The target is a phosphatase PAP2 family protein from Sphingomonadales.

Target sequence: MTKSSKMAKTGKALVDADAAIAEAVVPFRKSVPVRLISVASELGDQPQARAISIGVIALGLIRHEGRLIRAGARMLIAHEAATLAKNFVKRRIDRTRPRSRKNTESHKLKAGSNTEKEETSFPSGHSAGAAAMARAYSREFPEHRVAAYAGAGLIGIAQIPRCAHYLTDVGSGLAVGVAAEAVVDRLFNAVLGKTIELEKTPLPAS

Starting minibinder sequence: SKKKKELKKRLKYAIKQYNEQIKKLDELIKELKNSDDEDEKKFIKIIILITITTILMLLVAIDIVEEKLKSV

Structure prediction before any mutation:
Amino acid sequence: MTKSSKMAKTGKALVDADAAIAEAVVPFRKSVPVRLISVASELGDQPQARAISIGVIALGLIRHEGRLIRAGARMLIAHEAATLAKNFVKRRIDRTRPRSRKNTESHKLKAGSNTEKEETSFPSGHSAGAAAMARAYSREFPEHRVAAYAGAGLIGIAQIPRCAHYLTDVGSGLAVGVAAEAVVDRLFNAVLGKTIELEKTPLPAS
Amino acid sequence: SKKKKELKKRLKYAIKQYNEQIKKLDELIKELKNSDDEDEKKFIKIIILITITTILMLLVAIDIVEEKLKSV
């Protein structure tokens, strides 16, 4: 047993206690939300959806309501998963039609469509994100599901006037969003089930 | 006094779990920085968000136990 071994144990115990005290005090809580905002902003796309989700999380933290924290987290994670799934599907569609893109006429049509389609592709992404978020929120607040789905529907419908003939893009976007949220729900319950049980948990066996 | 002892044990356990999740978060952030694949990065970010959620739930649990300790 050397002095440095004892100092390492004492240092860990002090860090654990100091981290707990600092985390229970203001600076620690602000650090965690800052990390969340930083990660969310790096994902890009639809900052309004991220802001709403983070706002719900923040409200849950302020009110000490785990239900709200879970709802906001489910919304945020489901939105990001839906975006990932939508981008994966989009790349597969792009791969299946590389010959069309190689032709100048297809590129010209795609460039014009891409200018409108960066907006119209986003309706499919907006629909996926909105559906995922509404479903994620409804997992924690089923009594609000009509309002949540109405909001998602309005977001999806609002994209249609900008993009003629994109009902199938909205429909496939909604399907992608629902599927992505279903995966997130299973993962979320598998990971956070232990933390929810911690609120009721007896002392650890010693 | 039995309630106080039990609350202190629960607080200690919650803080231990919190510190383990912070360490996991730090490891995930390192993995994110070391990744060159954009799809892998996005997947790691989702796992990071789940980890952060666990941390936030542990923070609330700690606050609740500390409040109960003050009133006992």

Every structure and outcome here is a computed prediction, and none has been confirmed by experiment.

In the starting binder, Gln21 makes no steady contact with the target, while Asp63 forms a salt bridge with target Arg29 and rests against His64. What consequence do Q21H and D63A have for binding? Predicted binding becomes stronger, and this variant becomes the baseline. His21 also lacks a steady partner, and Ala63 gives up the salt bridge and only grazes target His64. The contacts do not explain the gain, and neither mutation can be credited alone.

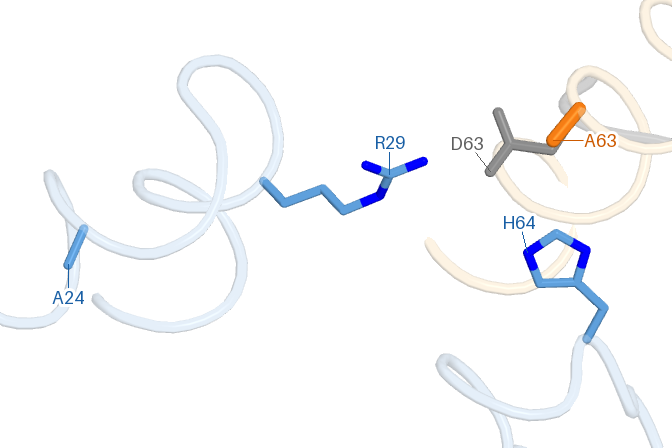
D63A near target Ala24, Arg29 and His64, with the old side chain gray, the new one orange and target residues blue. Throughout, dashed lines are the polar contacts of just the one model drawn; only those that persist from model to model count as bonds in the text.

Neither Ala61 nor Ser71, on the binder's second helix, touches the target consistently. Would you say A61N with S71K pushes affinity up or down? Up, in the prediction, so both mutations are carried forward. Asn61 now lies against target Leu198, while Lys71 finds no partner. The longer side chain at 61 may extend the interface, though its effect is not isolated.

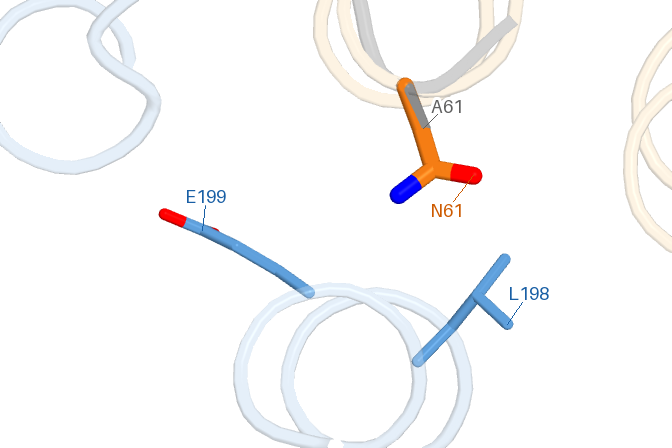
A61N beside target Leu198 and Glu199.

Binder Thr54 sits against target Thr195. Does T54A strengthen binding? Yes, it strengthens modelled binding and joins the baseline. Ala54 meets target Leu192 instead. Elsewhere, binder Lys3 gains a hydrogen bond to the backbone of target Ala205, binder Ile29 reaches target Arg35, and binder Lys45 gains a salt bridge with target Glu42, while binder Leu56 leaves target Ile69. Alanine is small, nonpolar and well suited to helices, so it probably lets the helix settle better on this hydrophobic surface.

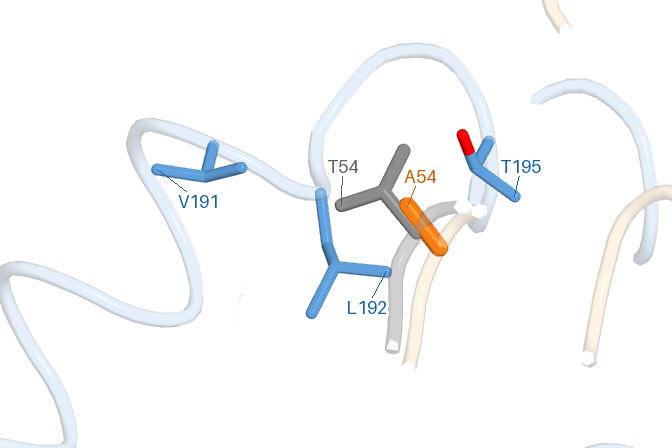
T54A among target Val191, Leu192 and Thr195.

Binder Met57 nestles among target Ile69, Arg70, Thr195 and Ile196. Compare the M57Y variant with the baseline: which is predicted to bind more tightly? The baseline, by a wide margin. Tyr57 hydrogen-bonds to target Arg70 and Glu199 and reaches Gly66, but loses Ile69. A rigid, polar-tipped ring may fit poorly where flexible methionine can adapt, and new hydrogen bonds need not make up for that.

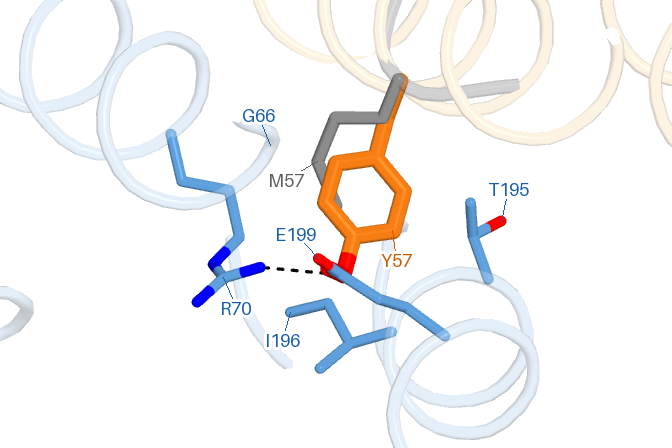
M57Y with target Gly66, Arg70, Thr195, Ile196 and Glu199, the old binder overlaid on the new pose.

Binder Ile64 brushes target His64 and Leu203, and binder Lys68 leans on that same leucine. What do I64M and K68L do to binding? It is predicted to weaken, so both are dropped. The new side chains keep the same partners, while binder Arg10 loses its packing against target Leu198. That loss may contribute, but the local contacts offer no explanation.

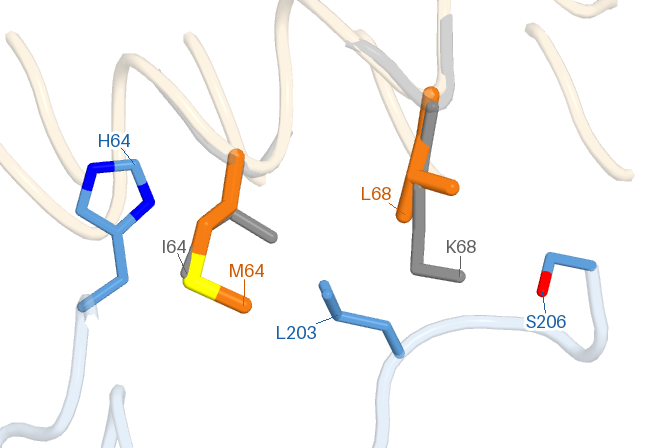
K68L and I64M near target His64, Leu203 and Ser206, the old binder overlaid on the new pose.

Binder Lys42 lies along target Leu84. In your opinion, does K42H move affinity up or down? Neither direction, the prediction suggests, and lysine stays. His42 hydrogen-bonds to the side chain and backbone of target Glu80 and touches Thr83 and Leu84. Binder Asp39 and Leu49 also pick up target Leu84 and Leu76, respectively. The new bonds may merely repay the cost of taking polar groups out of water.

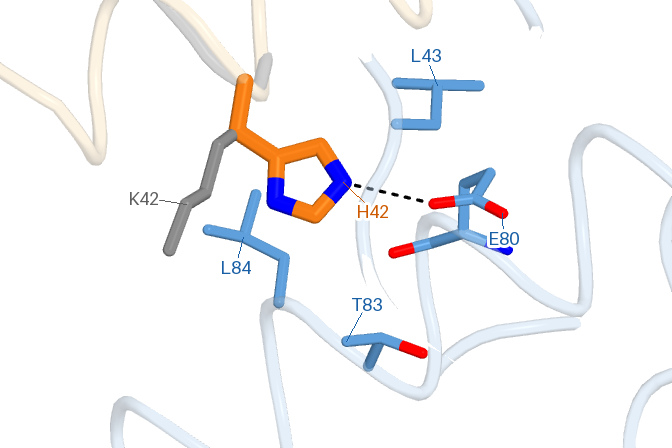
K42H with target Leu43, Glu80, Thr83 and Leu84, the old binder overlaid on the new pose.

Binder Leu25 contacts target Arg35, and binder Leu49 contacts target Val39 and Ile77. Do L25Y and L49W strengthen binding? No, computed binding gets weaker, and the leucines remain. Both aromatic rings keep the old partners without adding any, and binder Ile29 loses target Arg35. Extra bulk at either position may hold the helices away from the surface.

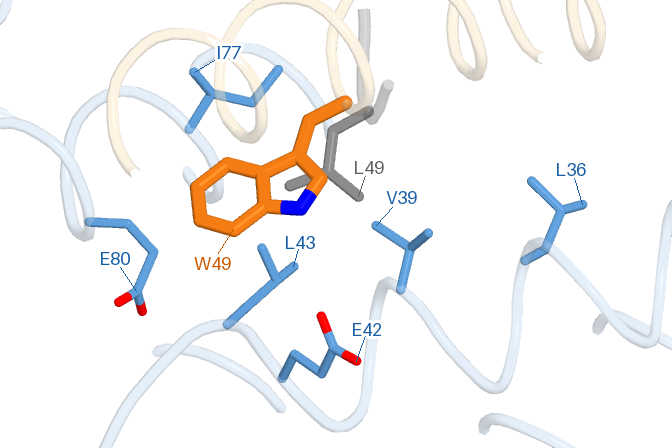
L49W amid target Leu36, Val39, Glu42, Leu43, Ile77 and Glu80.

Binder Phe43 skims target Leu187, while binder Ile52 rests on target Arg35 and Leu36. Which should bind more tightly, the variant with F43N and I52L or the baseline? The baseline does in the prediction. Asn43 makes only glancing contact with target Leu84, and Leu52 keeps the same neighbors. Losing a hydrophobic ring or changing the branching at 52 could be responsible.

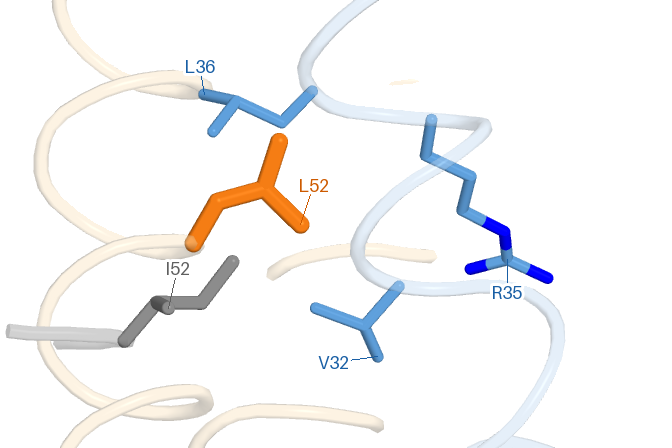
I52L beside target Val32, Arg35 and Leu36.

Binder Leu58 touches target Thr195, and binder Val60 touches target His64. What consequence do L58E and V60Y have? Modelled binding becomes weaker, so neither is kept. Glu58 adds a hydrogen bond to target Thr195, and Tyr60 bonds to the backbone of target His64 and Gly66 while reaching Ile69 and Glu199. However, binder Asp26 and Ile29 lose target Arg35, and binder Ile55 loses target Val32. Accommodating the new residues may shift the binder at the expense of another patch.

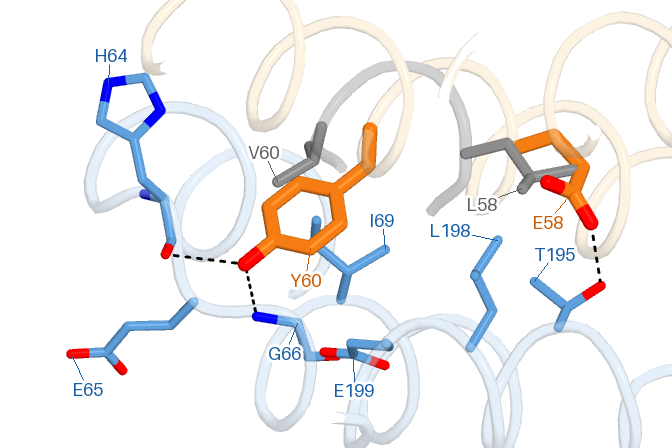
V60Y and L58E with target His64, Gly66, Ile69, Thr195 and Glu199.

Binder Ile22 just reaches target Val32, and binder Leu56 sits against target Val32 and Leu61. Would you expect I22K with L56E to raise or lower affinity? Neither, it seems: predicted affinity is about level, and the baseline stands. Lys22 comes near the like charge of target Arg35, and Glu56 retains both hydrophobic partners. Perhaps these flexible side chains can turn their charged tips toward water.

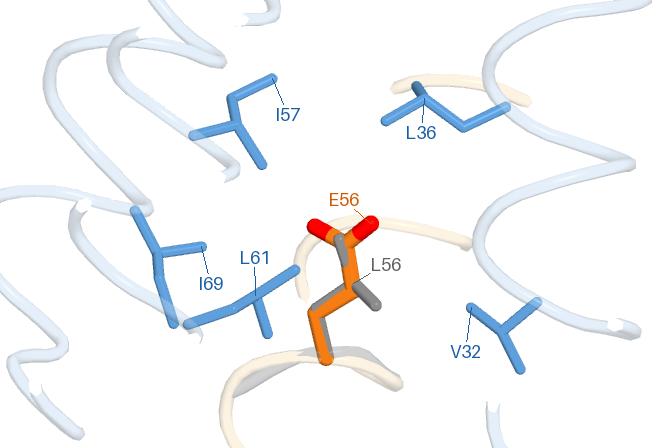
L56E among target Val32, Leu36, Ile57, Leu61 and Ile69.

Binder Ile48 lightly touches target Val39, and binder Val60 still rests on target His64. Do I48V and V60I strengthen binding? No, it is predicted to get weaker, and both are set aside. Val48 engages target Val39 more fully and Ile60 adds target Leu61. Binder Leu49 gains target Leu76, but binder Met57 loses target Ile69. A larger residue at 60 may disturb nearby packing, although neither enlargement there was tested alone.

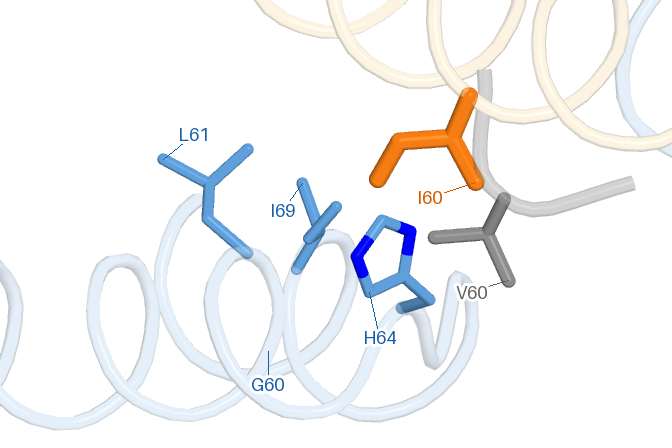
V60I near target Gly60, Leu61, His64 and Ile69.

Binder Asp26 forms a salt bridge with target Arg35, and binder Ile55 lies on target Val32. Compare the variant carrying D26Y and I55S with the baseline: which binds more tightly? The prediction favors the baseline. Tyr26 has no steady partner, and Ser55 contacts target Pro33 instead. Binder Ile29 and Leu49 lose target Arg35 and Val39, respectively, and binder Lys45 loses its salt bridge. Removing a charge pair and a hydrophobic contact together probably loosens this side of the interface.

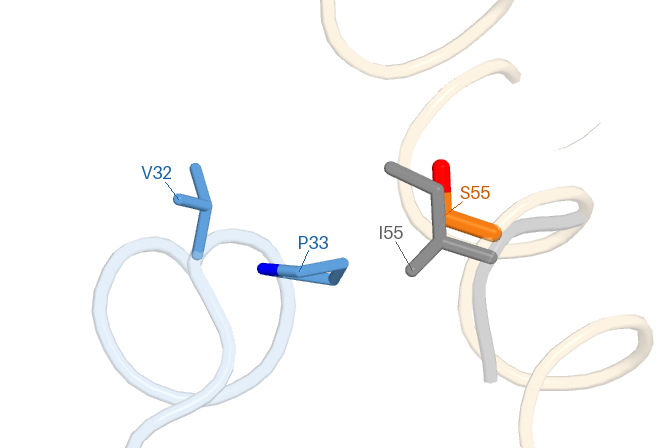
I55S beside target Val32 and Pro33.

On the binder's first helix, Leu7 meets target Pro204 and Asp26 pairs with target Arg35. On its second, Leu49 contacts target Val39 and Ile77, while Ile64 grazes target His64 and Leu203. What happens to binding with L7N, D26L, L49I and I64M? Computed binding becomes much weaker, and all four are discarded. Asn7 and Leu26 make no lasting contact, Ile49 trades target Val39 for Leu76, and Met64 brushes only target His64. Binder Lys3, Arg10 and Ile29 also lose interactions. The first helix seems to lose its grip in several places, with no single mutation identifiable as the cause.

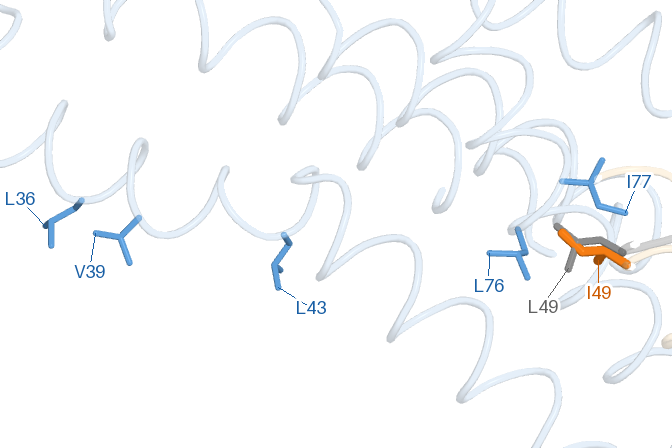
L49I amid target Leu36, Val39, Leu43, Leu76 and Ile77.

Binder Ile22 skims target Val32, whereas binder Ile50 is surrounded by target Ile77, Leu187, Phe188, Val191 and Leu192. Which way do you think I22L and I50P push affinity? Down, as modelled, so both isoleucines stay. Leu22 has no steady contact, and Pro50 loses target Phe188 and Leu192. Proline is the likelier cause, since it fills less space and cannot donate a helical backbone hydrogen bond.

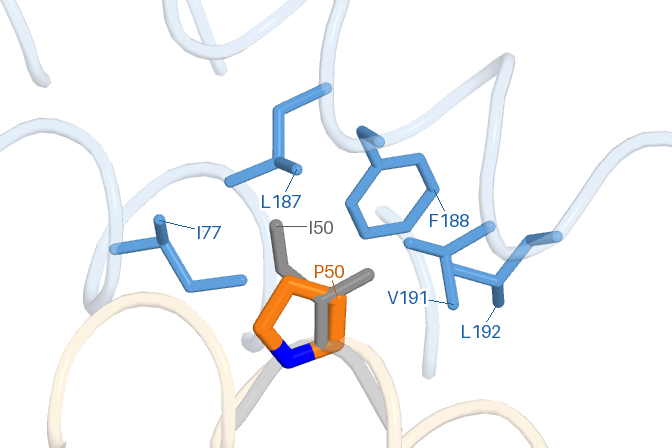
I50P with target Ile77, Leu187, Phe188, Val191 and Leu192.

Binder Gln17 just reaches target Lys194, while binder Lys45 lies against target Glu42 and Leu43, forming a salt bridge with the glutamate. Do Q17F and K45Y strengthen binding? No, predicted binding stays about the same, and the baseline is unchanged. Phe17 rests on target Lys194 and Leu198, and Tyr45 switches to target Glu80, making a hydrogen bond. Meanwhile binder Tyr13 loses target Leu198, and binder Asp26 and Ile29 lose target Arg35. Gains and losses plausibly cancel.

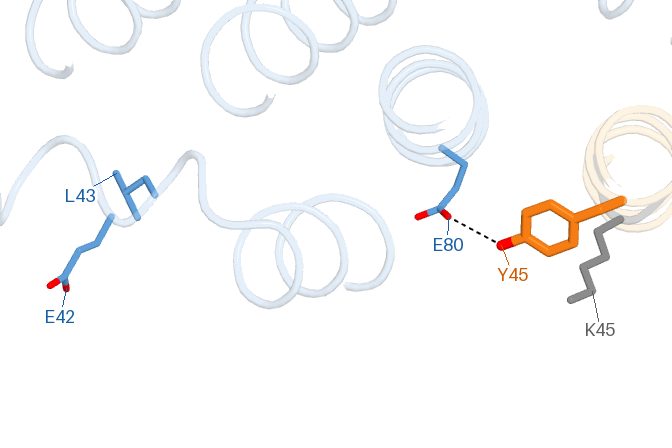
K45Y near target Glu42, Leu43 and Glu80.

Binder Lys3 lies along target Pro204 and Ala205, hydrogen-bonding to the latter's backbone, and binder Leu58 touches target Thr195. Which is expected to bind more tightly, the variant with K3L and L58I or the baseline? The baseline is. Leu3 contacts target Pro204 and Ser206, and Ile58 keeps target Thr195. A leucine side chain cannot make the hydrogen bond, which may explain the decline, though the change at 58 could also matter.

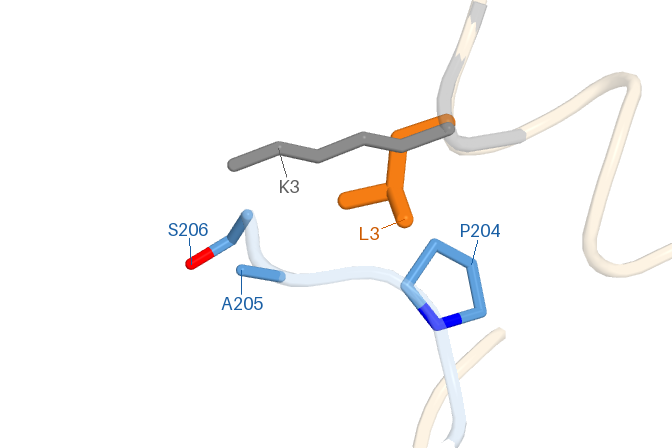
K3L beside target Pro204, Ala205 and Ser206, the old binder overlaid on the new pose.

Binder Thr53 fits against target Ala73, Phe188 and Leu192. What consequence does T53M have for binding? It is predicted to become far weaker, so threonine stays. The variant cannot be placed reliably on the target, which leaves its contacts unknown. A reasonable inference is that this site has too little room for methionine.

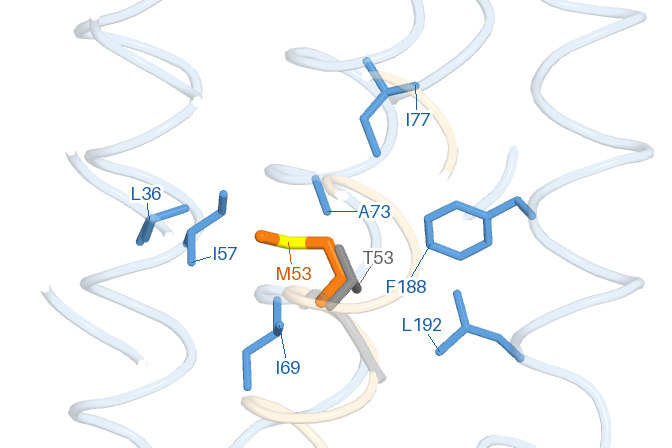
T53M with target residues including Ala73, Phe188 and Leu192, the variant overlaid on the baseline's pose.

Binder Glu6 and Leu7 both touch target Pro204, binder Gln17 grazes target Lys194, and binder Lys45 pairs with target Glu42 while resting on Leu43. Would you say E6I, L7Y, Q17L and K45Y together push affinity up or down? Up, by prediction, and all four are kept. Ile6 stays on target Pro204, and Tyr7 lies against target Leu203 and Pro204, hydrogen-bonding to the proline's backbone. Leu17 settles on target Lys194, and Tyr45 again bonds to target Glu80. Binder Asp26 and Ile29 lose target Arg35, and binder Leu49 loses target Val39. Since K45Y brought no net gain alongside Q17F, a better match to the nonpolar loop around target Pro204 is a plausible reason, but no mutation is isolated.

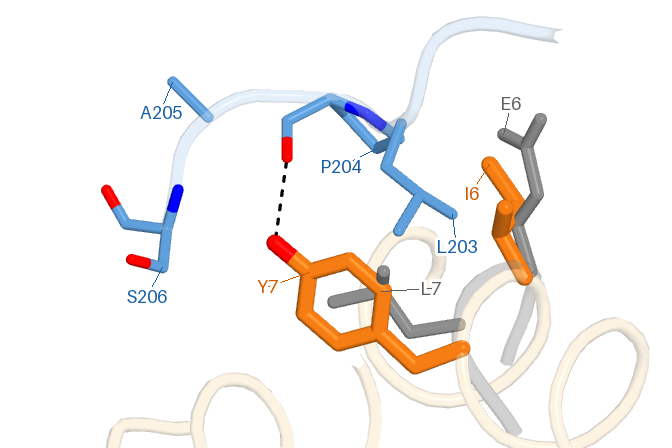
L7Y and E6I along target Leu203, Pro204, Ala205 and Ser206.

That variant is the best design overall, carrying E6I, L7Y, Q17L, Q21H, K45Y, T54A, A61N, D63A and S71K. It is predicted to bind far better than the starting binder, and its interface is modelled with confidence.

Final sequence: SKKKKIYKKRLKYAIKLYNEHIKKLDELIKELKNSDDEDEKKFIYIIILITITAILMLLVNIAIVEEKLKKV

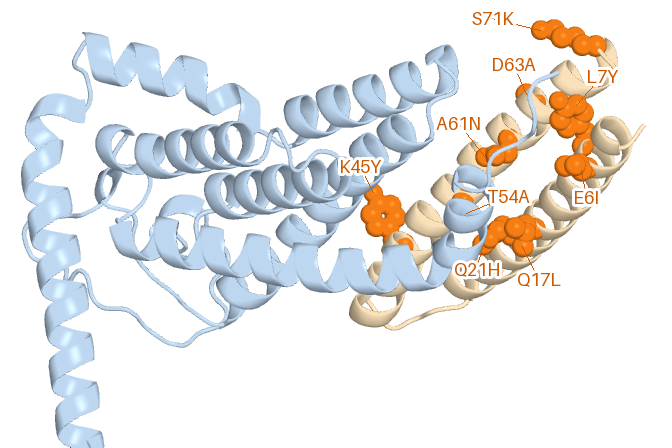
The final complex, with the target pale blue, the binder pale orange and side chains that differ from the start as orange spheres.

The predictions favor a binder whose second helix presents a closely fitted, largely hydrophobic face. Binder Ile46, Leu49 and Ile50 gather around target Ile77, with Ile50 also reaching target Leu187, Phe188 and Val191. Small residues suit binder positions 53 and 54, threonine and alanine respectively, beside target Leu192. Flexible methionine suits position 57, among target Ile69, Arg70 and Thr195.

On the first helix, the favored design grips the target's terminal loop through packing and hydrogen bonds to its backbone, using Lys3, Tyr7 and Arg10, with nonpolar Ile6 alongside. Evidence for these positions comes from contacts and combined mutations. Binder positions 42, 45 and 56 appear more tolerant, and salt bridges to target Arg29, Arg35 and Glu42 can be given up in variants that improve overall.

The predictions argue most clearly against added bulk at binder positions 53 and 57. Less directly, they discourage proline at 50, larger residues at 60, replacing the leucines at 49 and 58, and removing contacts with the terminal loop. They favor preserving the fit of the hydrophobic face over adding hydrogen bonds that disturb it.